Q: The target is the FCP1 homology domain of TIM50, a mitochondrial import translocase subunit from Yarrowia lipolytica: PYQRPLTLVIALDDLLVHQEWSREHGWRVAKRPGVDYFLGYLGQYYEIVLFSSQYMANCEKLIMKLDPYHAWFSHVLTREHTTYEDGKLVKDLSLMNRDMGKIIIIDPDTGCTMKQPENSIPIEPWKGTPGDKELVKLIPFLEWL

The starting binder is an antibody Fv: VH: QVQLQESGPGLVKPSETLSLTCTVSGFTNRAHLWHWVRQAPGKGLEWLGVIRRNGRTTYNTPFTSRLTISVDTSKNQFSLKLSSVTAADTAVYYCARNLLPYFAHWGQGTLVTVSS VL: EIVLTQSPDFQSVTPKEKVTITCRASQSVMENLHWYQQKPDQSPKLLIKHVDELVSGIPSRFSGSGSGTDFTLTINSLEAEDAATYYCQQAYRKQLTFGQGTKLEIK

How does it sit?

A: All structures and binding effects here are computed judgments of a modelled interface, not measurements. Numbering is sequential along each chain. Both antibody chains surround target W144. The first heavy-chain loop follows target P117 to I121, while light-chain E31 and E53 form salt bridges with target K133 and K137.

Q: What does heavy-chain A31L with light-chain K94L/L96V do?

A: Heavy-chain A31 touches target I121, F141 and L145. Both light-chain residues touch target W144, and K94 also meets target E143. The mutant is predicted to bind worse. It has no reliable pose, so contacts cannot explain why.

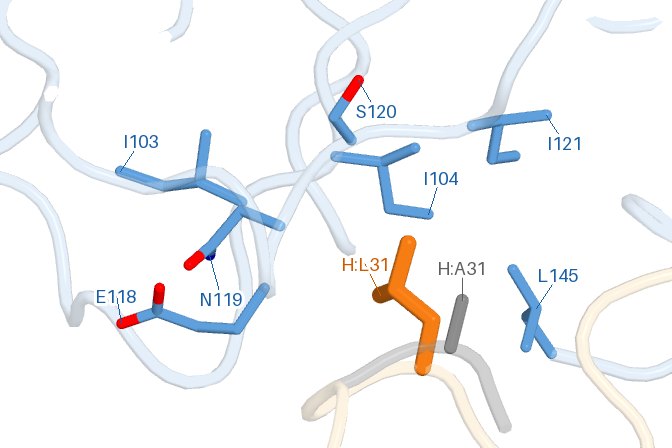
Heavy-chain A31L near target I121 and L145, with the old side chain gray, the new orange and target residues blue. In every panel, a dashed line is a polar contact in that particular model; a bond that most other predictions lack is treated as absent in the text.

Q: And heavy-chain L100G with light-chain K94R?

A: The leucine grazes target L138 and F141, and the lysine rests on E143 and W144. Predicted binding is improved, making this the best design so far. Arginine adds a hydrogen bond to the target E143 backbone, while glycine still grazes F141 and may relieve crowding. Either could be responsible.

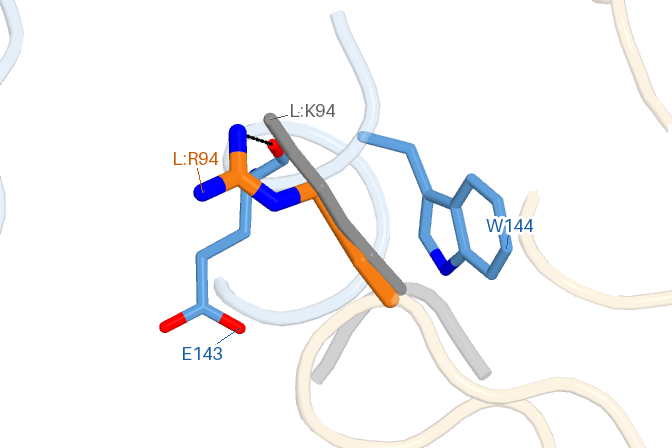
Light-chain K94R beside target E143 and W144.

Q: From there, heavy-chain R30N with light-chain V55A?

A: The arginine touches target M100 and G101 and bonds backbone to backbone with E118; the valine makes no lasting contact. Predicted binding is essentially unchanged, so neither substitution is kept. Asparagine retains the backbone bond and lies against target E118, suggesting that arginine's reach is dispensable.

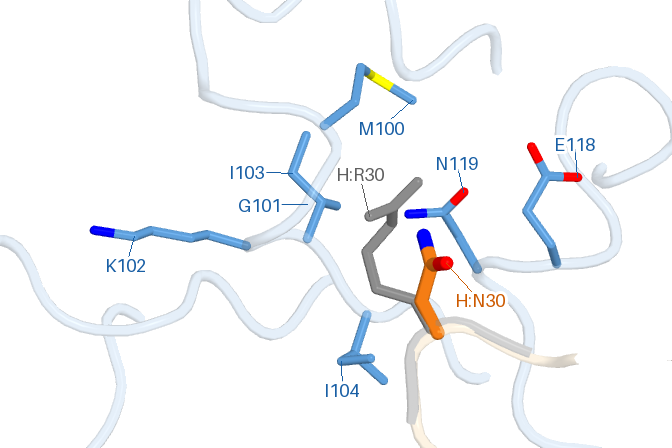
Heavy-chain R30N near target M100, G101 and E118.

Q: What about heavy-chain R30N/P101V?

A: The arginine has those same contacts, and the proline only brushes target F141. This pair is predicted to boost binding and joins the best design so far. Asparagine again holds target E118, while valine covers P140 and F141. Since R30N appeared neutral before, this added hydrophobic packing is the likelier cause.

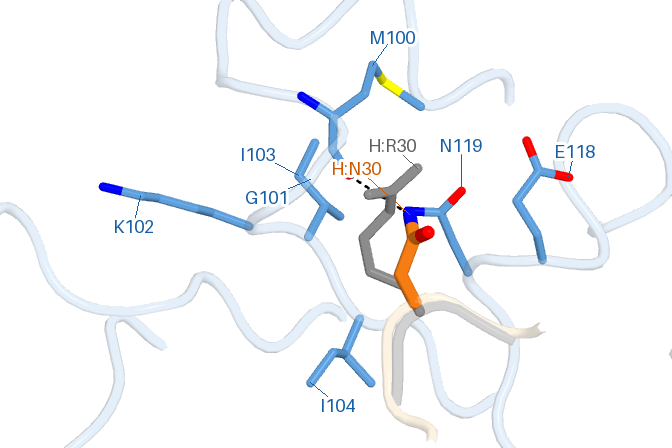
Heavy-chain R30N with target M100, E118 and N119.

Q: Light-chain A91G/L96M?

A: Both original residues lie against target W144. The change is predicted to be harmless, but is not retained. Glycine loses alanine's packing while keeping its backbone hydrogen bond, and methionine and heavy-chain V101 touch the tryptophan, perhaps compensating.

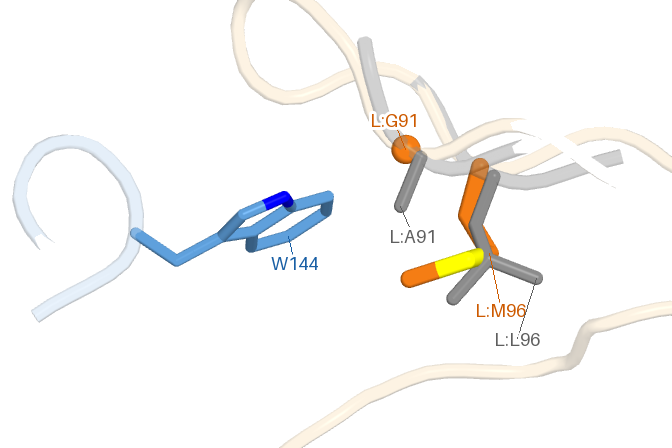
Light-chain A91G/L96M around target W144.

Q: How does heavy-chain N30K/A31L fare?

A: The asparagine holds target E118, and the alanine touches I121 and L145. Predicted binding is reduced. Lysine preserves the E118 contacts, but leucine trades target L145 for I104 and N119, possibly fitting less comfortably.

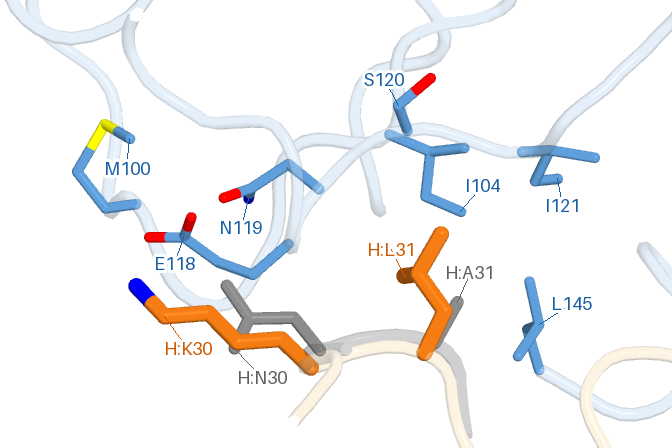
Heavy-chain N30K/A31L near target I104, E118 and I121.

Q: And light-chain N32V/H50I?

A: The asparagine skims target P140, and the histidine leans on K137. This mutant is predicted to bind worse. Both replacements pack against those partners, but heavy-chain L99 loses target P122 and light-chain R94 loses packing against target E143, which may explain the cost.

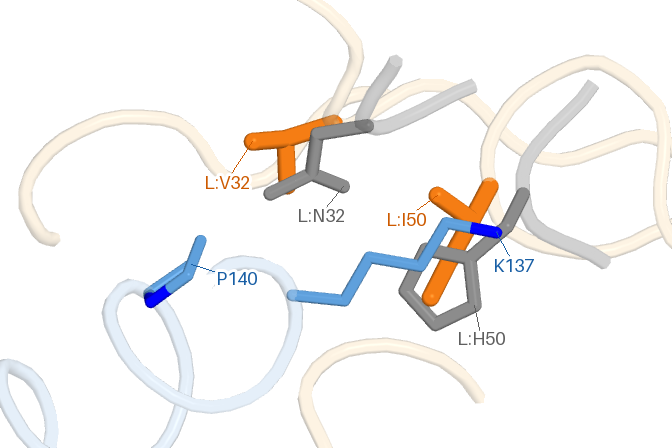
Light-chain N32V/H50I beside target K137 and P140.

Q: What happens with light-chain V55A/Y92L/L96M?

A: The valine has no stable target contact, the tyrosine grazes target P140, and the leucine meets W144. Predicted binding is slightly improved, and all three substitutions enter the best design so far. Light-chain L92 settles against target P140, methionine maintains the W144 contact, and alanine stays uninvolved. The closer fit at P140 is a plausible cause, though not isolated.

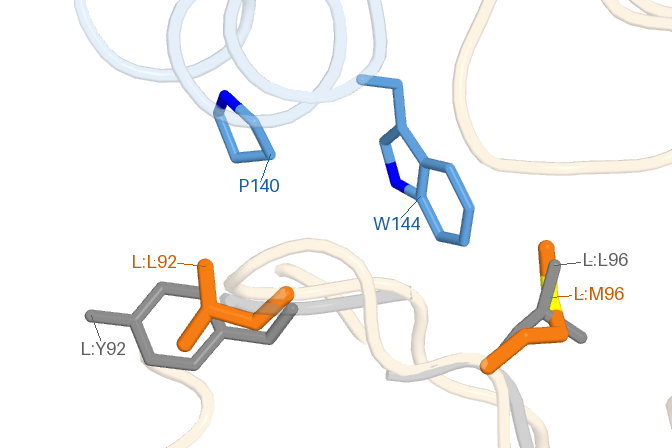
Light-chain Y92L/L96M with target P140 and W144.

Q: Suppose heavy-chain G100L comes with light-chain E31Y?

A: The glycine brushes target F141, and the glutamate pairs with K133. The mutant is predicted to bind far worse. Tyrosine touches target K133 and V136 without a salt bridge. Leucine presses on target F141 while heavy-chain L99 loses target P122 and F141, suggesting that the added bulk displaces its neighbor.

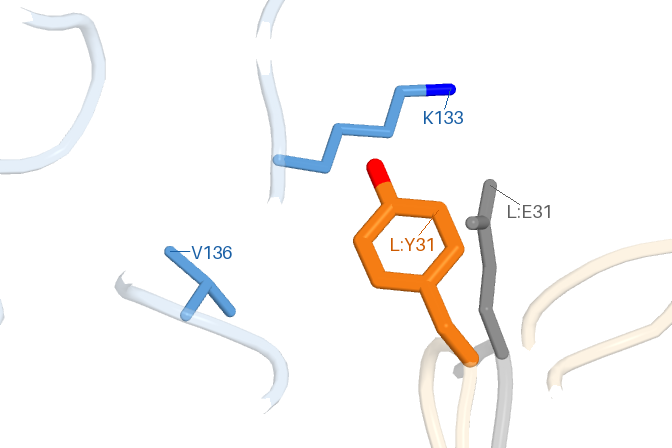
Light-chain E31Y near target K133 and V136.

Q: Heavy-chain A31L with light-chain Q95P?

A: The alanine now touches target L145, and the glutamine skims W144. Predicted binding stays about the same, and the pair is dropped. Proline has no steady partner, while leucine reaches target I104 and N119 through I121. Leucine thus seems tolerable in this combination, for reasons the contacts leave unclear.

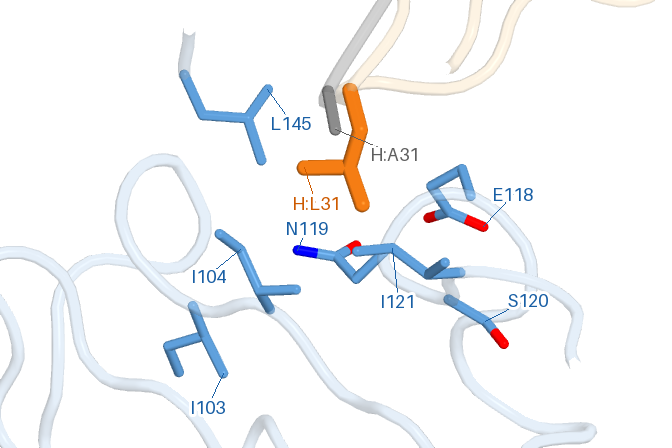
Heavy-chain A31L among target I104, N119, S120 and I121.

Q: What about heavy-chain N29L with light-chain Q95M?

A: The asparagine touches target E118 and hydrogen-bonds to the S120 backbone; the glutamine skims W144. Predicted binding is greatly reduced. Methionine changes little, but leucine loses contact, and heavy-chain N30 loses its backbone bond to target E118. The replaced asparagine probably anchors the loop through a bond that leucine's side chain cannot make.

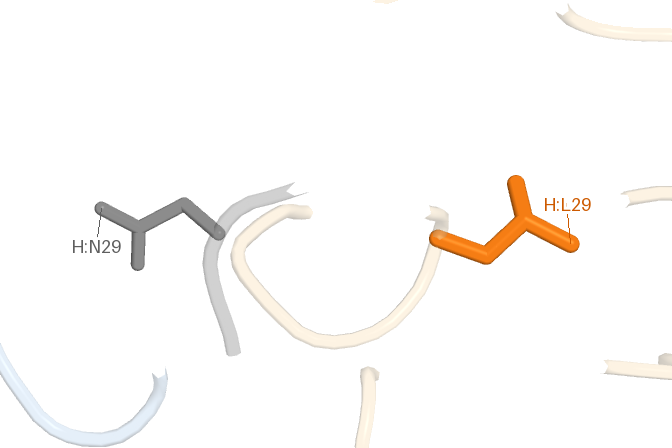
Heavy-chain N29L, with the old binder overlaid on the new pose and no target residue close enough to draw.

Q: And heavy-chain N30K/A31L on the current background?

A: The asparagine holds target E118, and the alanine meets L145. Again the pair is predicted to be harmful. Lysine keeps the E118 contacts and leucine adds target I104, N119 and I121, but heavy-chain F27 and L33 lose target E118 and L145, respectively. Leucine may be crowding its own loop.

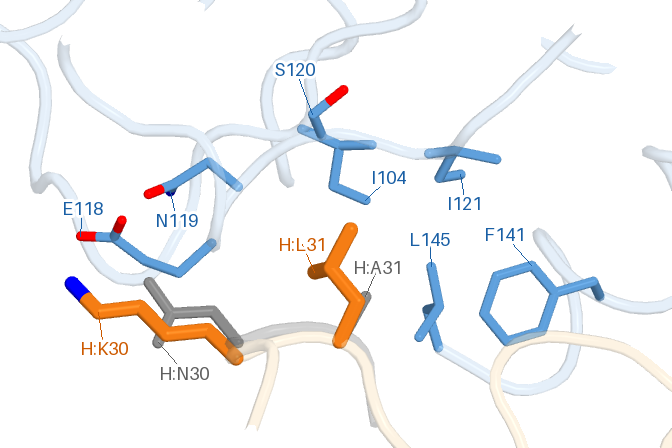
Heavy-chain N30K/A31L near target E118, I121 and L145.

Q: Heavy-chain A31R with light-chain H50E?

A: The alanine rests on target L145, the histidine on K137. Together the substitutions are predicted to diminish binding sharply. Arginine bonds to the target E118 and S120 backbones, and glutamate forms a salt bridge with K137. However, heavy-chain N29 loses its hold on target E118 and S120, so the new bonds may displace a more valuable anchor.

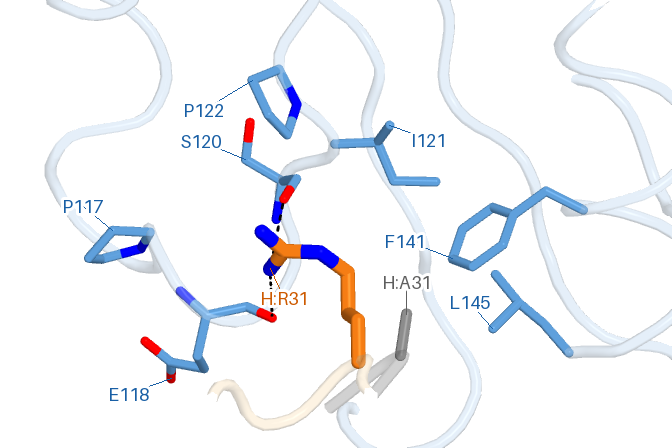
Heavy-chain A31R beside target E118 and S120.

Q: How about heavy-chain T28K with light-chain E31Y/H50Y?

A: The threonine grazes target E118, the glutamate pairs with K133, and the histidine touches K137. Predicted binding is about unchanged, so none is kept. Lysine remains peripheral, and the tyrosines cover target K133, V136 and K137. The salt bridge appears replaceable here, which points toward heavy-chain G100L as the problem in the earlier E31Y mutant.

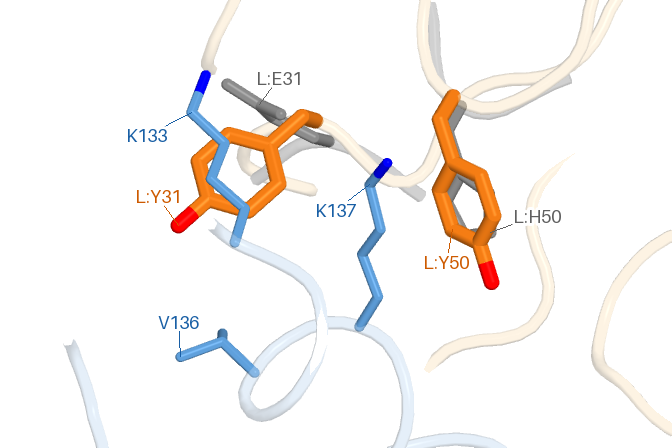
Light-chain E31Y/H50Y with target K133, V136 and K137.

Q: Heavy-chain N30R/L33I/V101T?

A: The asparagine holds target E118, the leucine touches F141, W144 and L145, and the valine covers P140 and F141. This mutant is predicted to bind worse. Arginine gains contacts, including a salt bridge to target E118, but isoleucine loses L145 and threonine puts a hydroxyl by a hydrophobic patch. Either might outweigh the gain.

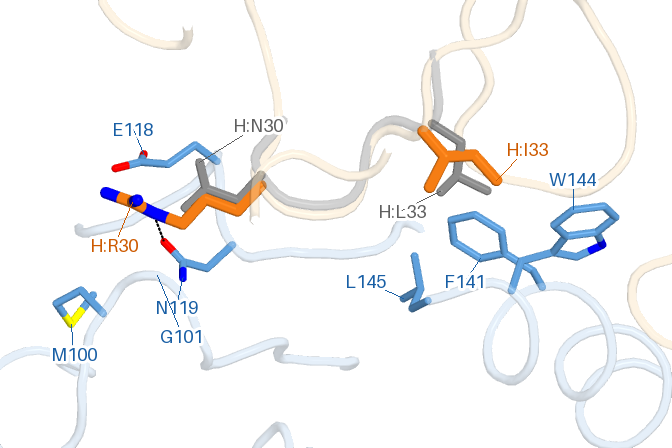
Heavy-chain N30R/L33I near target E118, F141, W144 and L145.

Q: What does heavy-chain N29Y with light-chain E31Q do?

A: The asparagine engages target E118 and S120, and the glutamate pairs with K133. Predicted binding is severely reduced. The pose shifts, with tyrosine lying on target P117 and P122 and glutamine touching K133 without a salt bridge. Losing the loop's bonds to the target backbone again seems the likeliest cause.

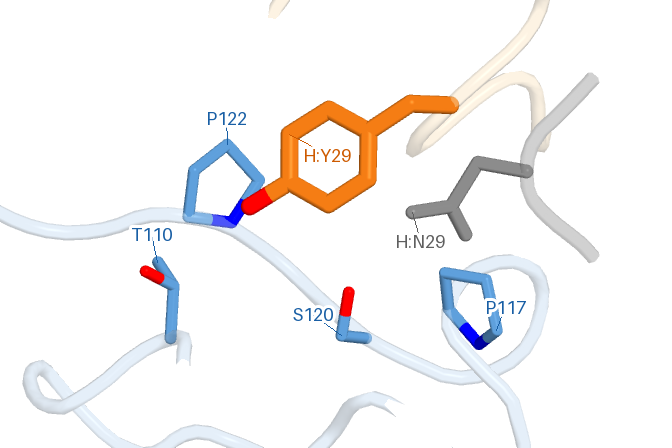
Heavy-chain N29Y near target P117, S120 and P122, with the old binder overlaid on the new pose.

Q: And heavy-chain F27N/H35I?

A: The phenylalanine lies across target P117 and E118, and the histidine brushes W144. The pair is predicted to diminish binding. Neither replacement keeps steady contact, the pose shifts, and heavy-chain N29 and N30 lose their original hydrogen bonds. The phenylalanine ring may help position that loop.

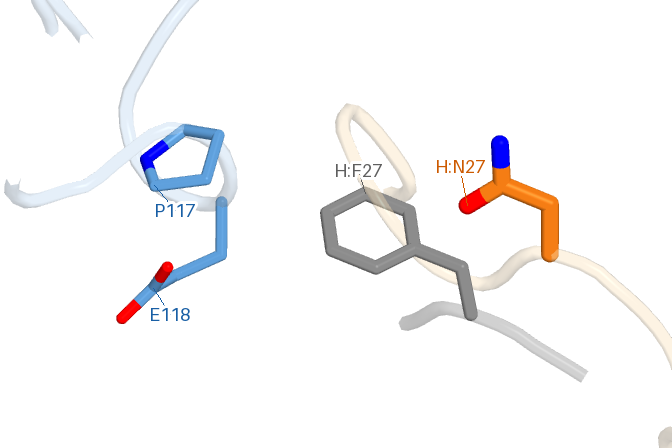
Heavy-chain F27N beside target P117 and E118.

Q: Heavy-chain A31L with light-chain A91G?

A: These alanines touch target L145 and W144, respectively. The mutant is predicted to bind worse. Glycine keeps only the backbone bond. Leucine adds target I104, N119 and I121 while heavy-chain F27 and L33 lose contacts, again suggesting crowding.

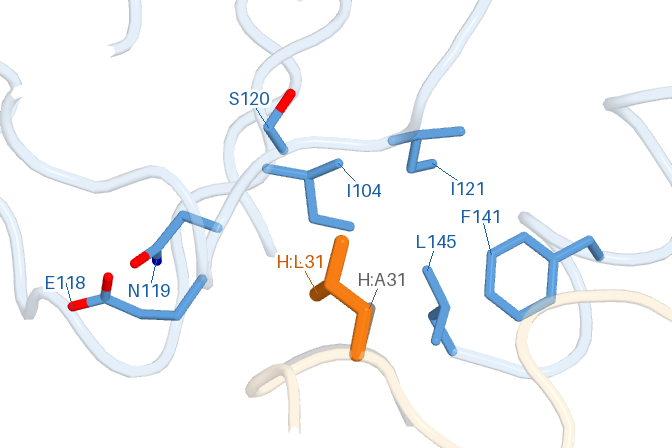
Heavy-chain A31L among target I104, N119, I121 and L145.

Q: Which design is best overall?

A: The one carrying heavy-chain R30N/L100G/P101V and light-chain V55A/Y92L/K94R/L96M. It is predicted to bind far better than the start, with a confidently modelled interface: VH: QVQLQESGPGLVKPSETLSLTCTVSGFTNNAHLWHWVRQAPGKGLEWLGVIRRNGRTTYNTPFTSRLTISVDTSKNQFSLKLSSVTAADTAVYYCARNLGVYFAHWGQGTLVTVSS VL: EIVLTQSPDFQSVTPKEKVTITCRASQSVMENLHWYQQKPDQSPKLLIKHVDELASGIPSRFSGSGSGTDFTLTINSLEAEDAATYYCQQALRRQMTFGQGTKLEIK

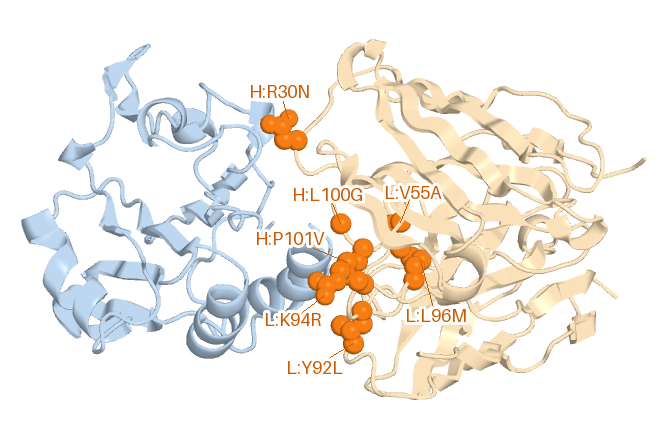
The final complex, with the target pale blue, the binder pale orange and changed side chains as orange spheres.

Q: What does this target want from a binder?

A: The predictions favor hydrophobic cover over target P140, F141, W144 and L145, supplied by heavy-chain L33, W47, V50, L99 and V101 and light-chain A91, L92 and M96. Around that patch, heavy-chain R52 and R56 and light-chain R94 hydrogen-bond to the target backbone. Light-chain E31 and E53 pair with target lysines, though the former seems replaceable.

They also favor a precisely seated first heavy-chain loop, with aromatic F27 on target P117 and E118, the N29 amide bonded to target S120, and the N30 backbone bonded to target E118. Small residues appear safest at heavy-chain positions 31 and 100. Because the substitutions come in groups, these preferences are inferences, but the predictions argue against leucine or tyrosine at heavy-chain position 29, and against bulk that gains contacts by displacing its neighbors.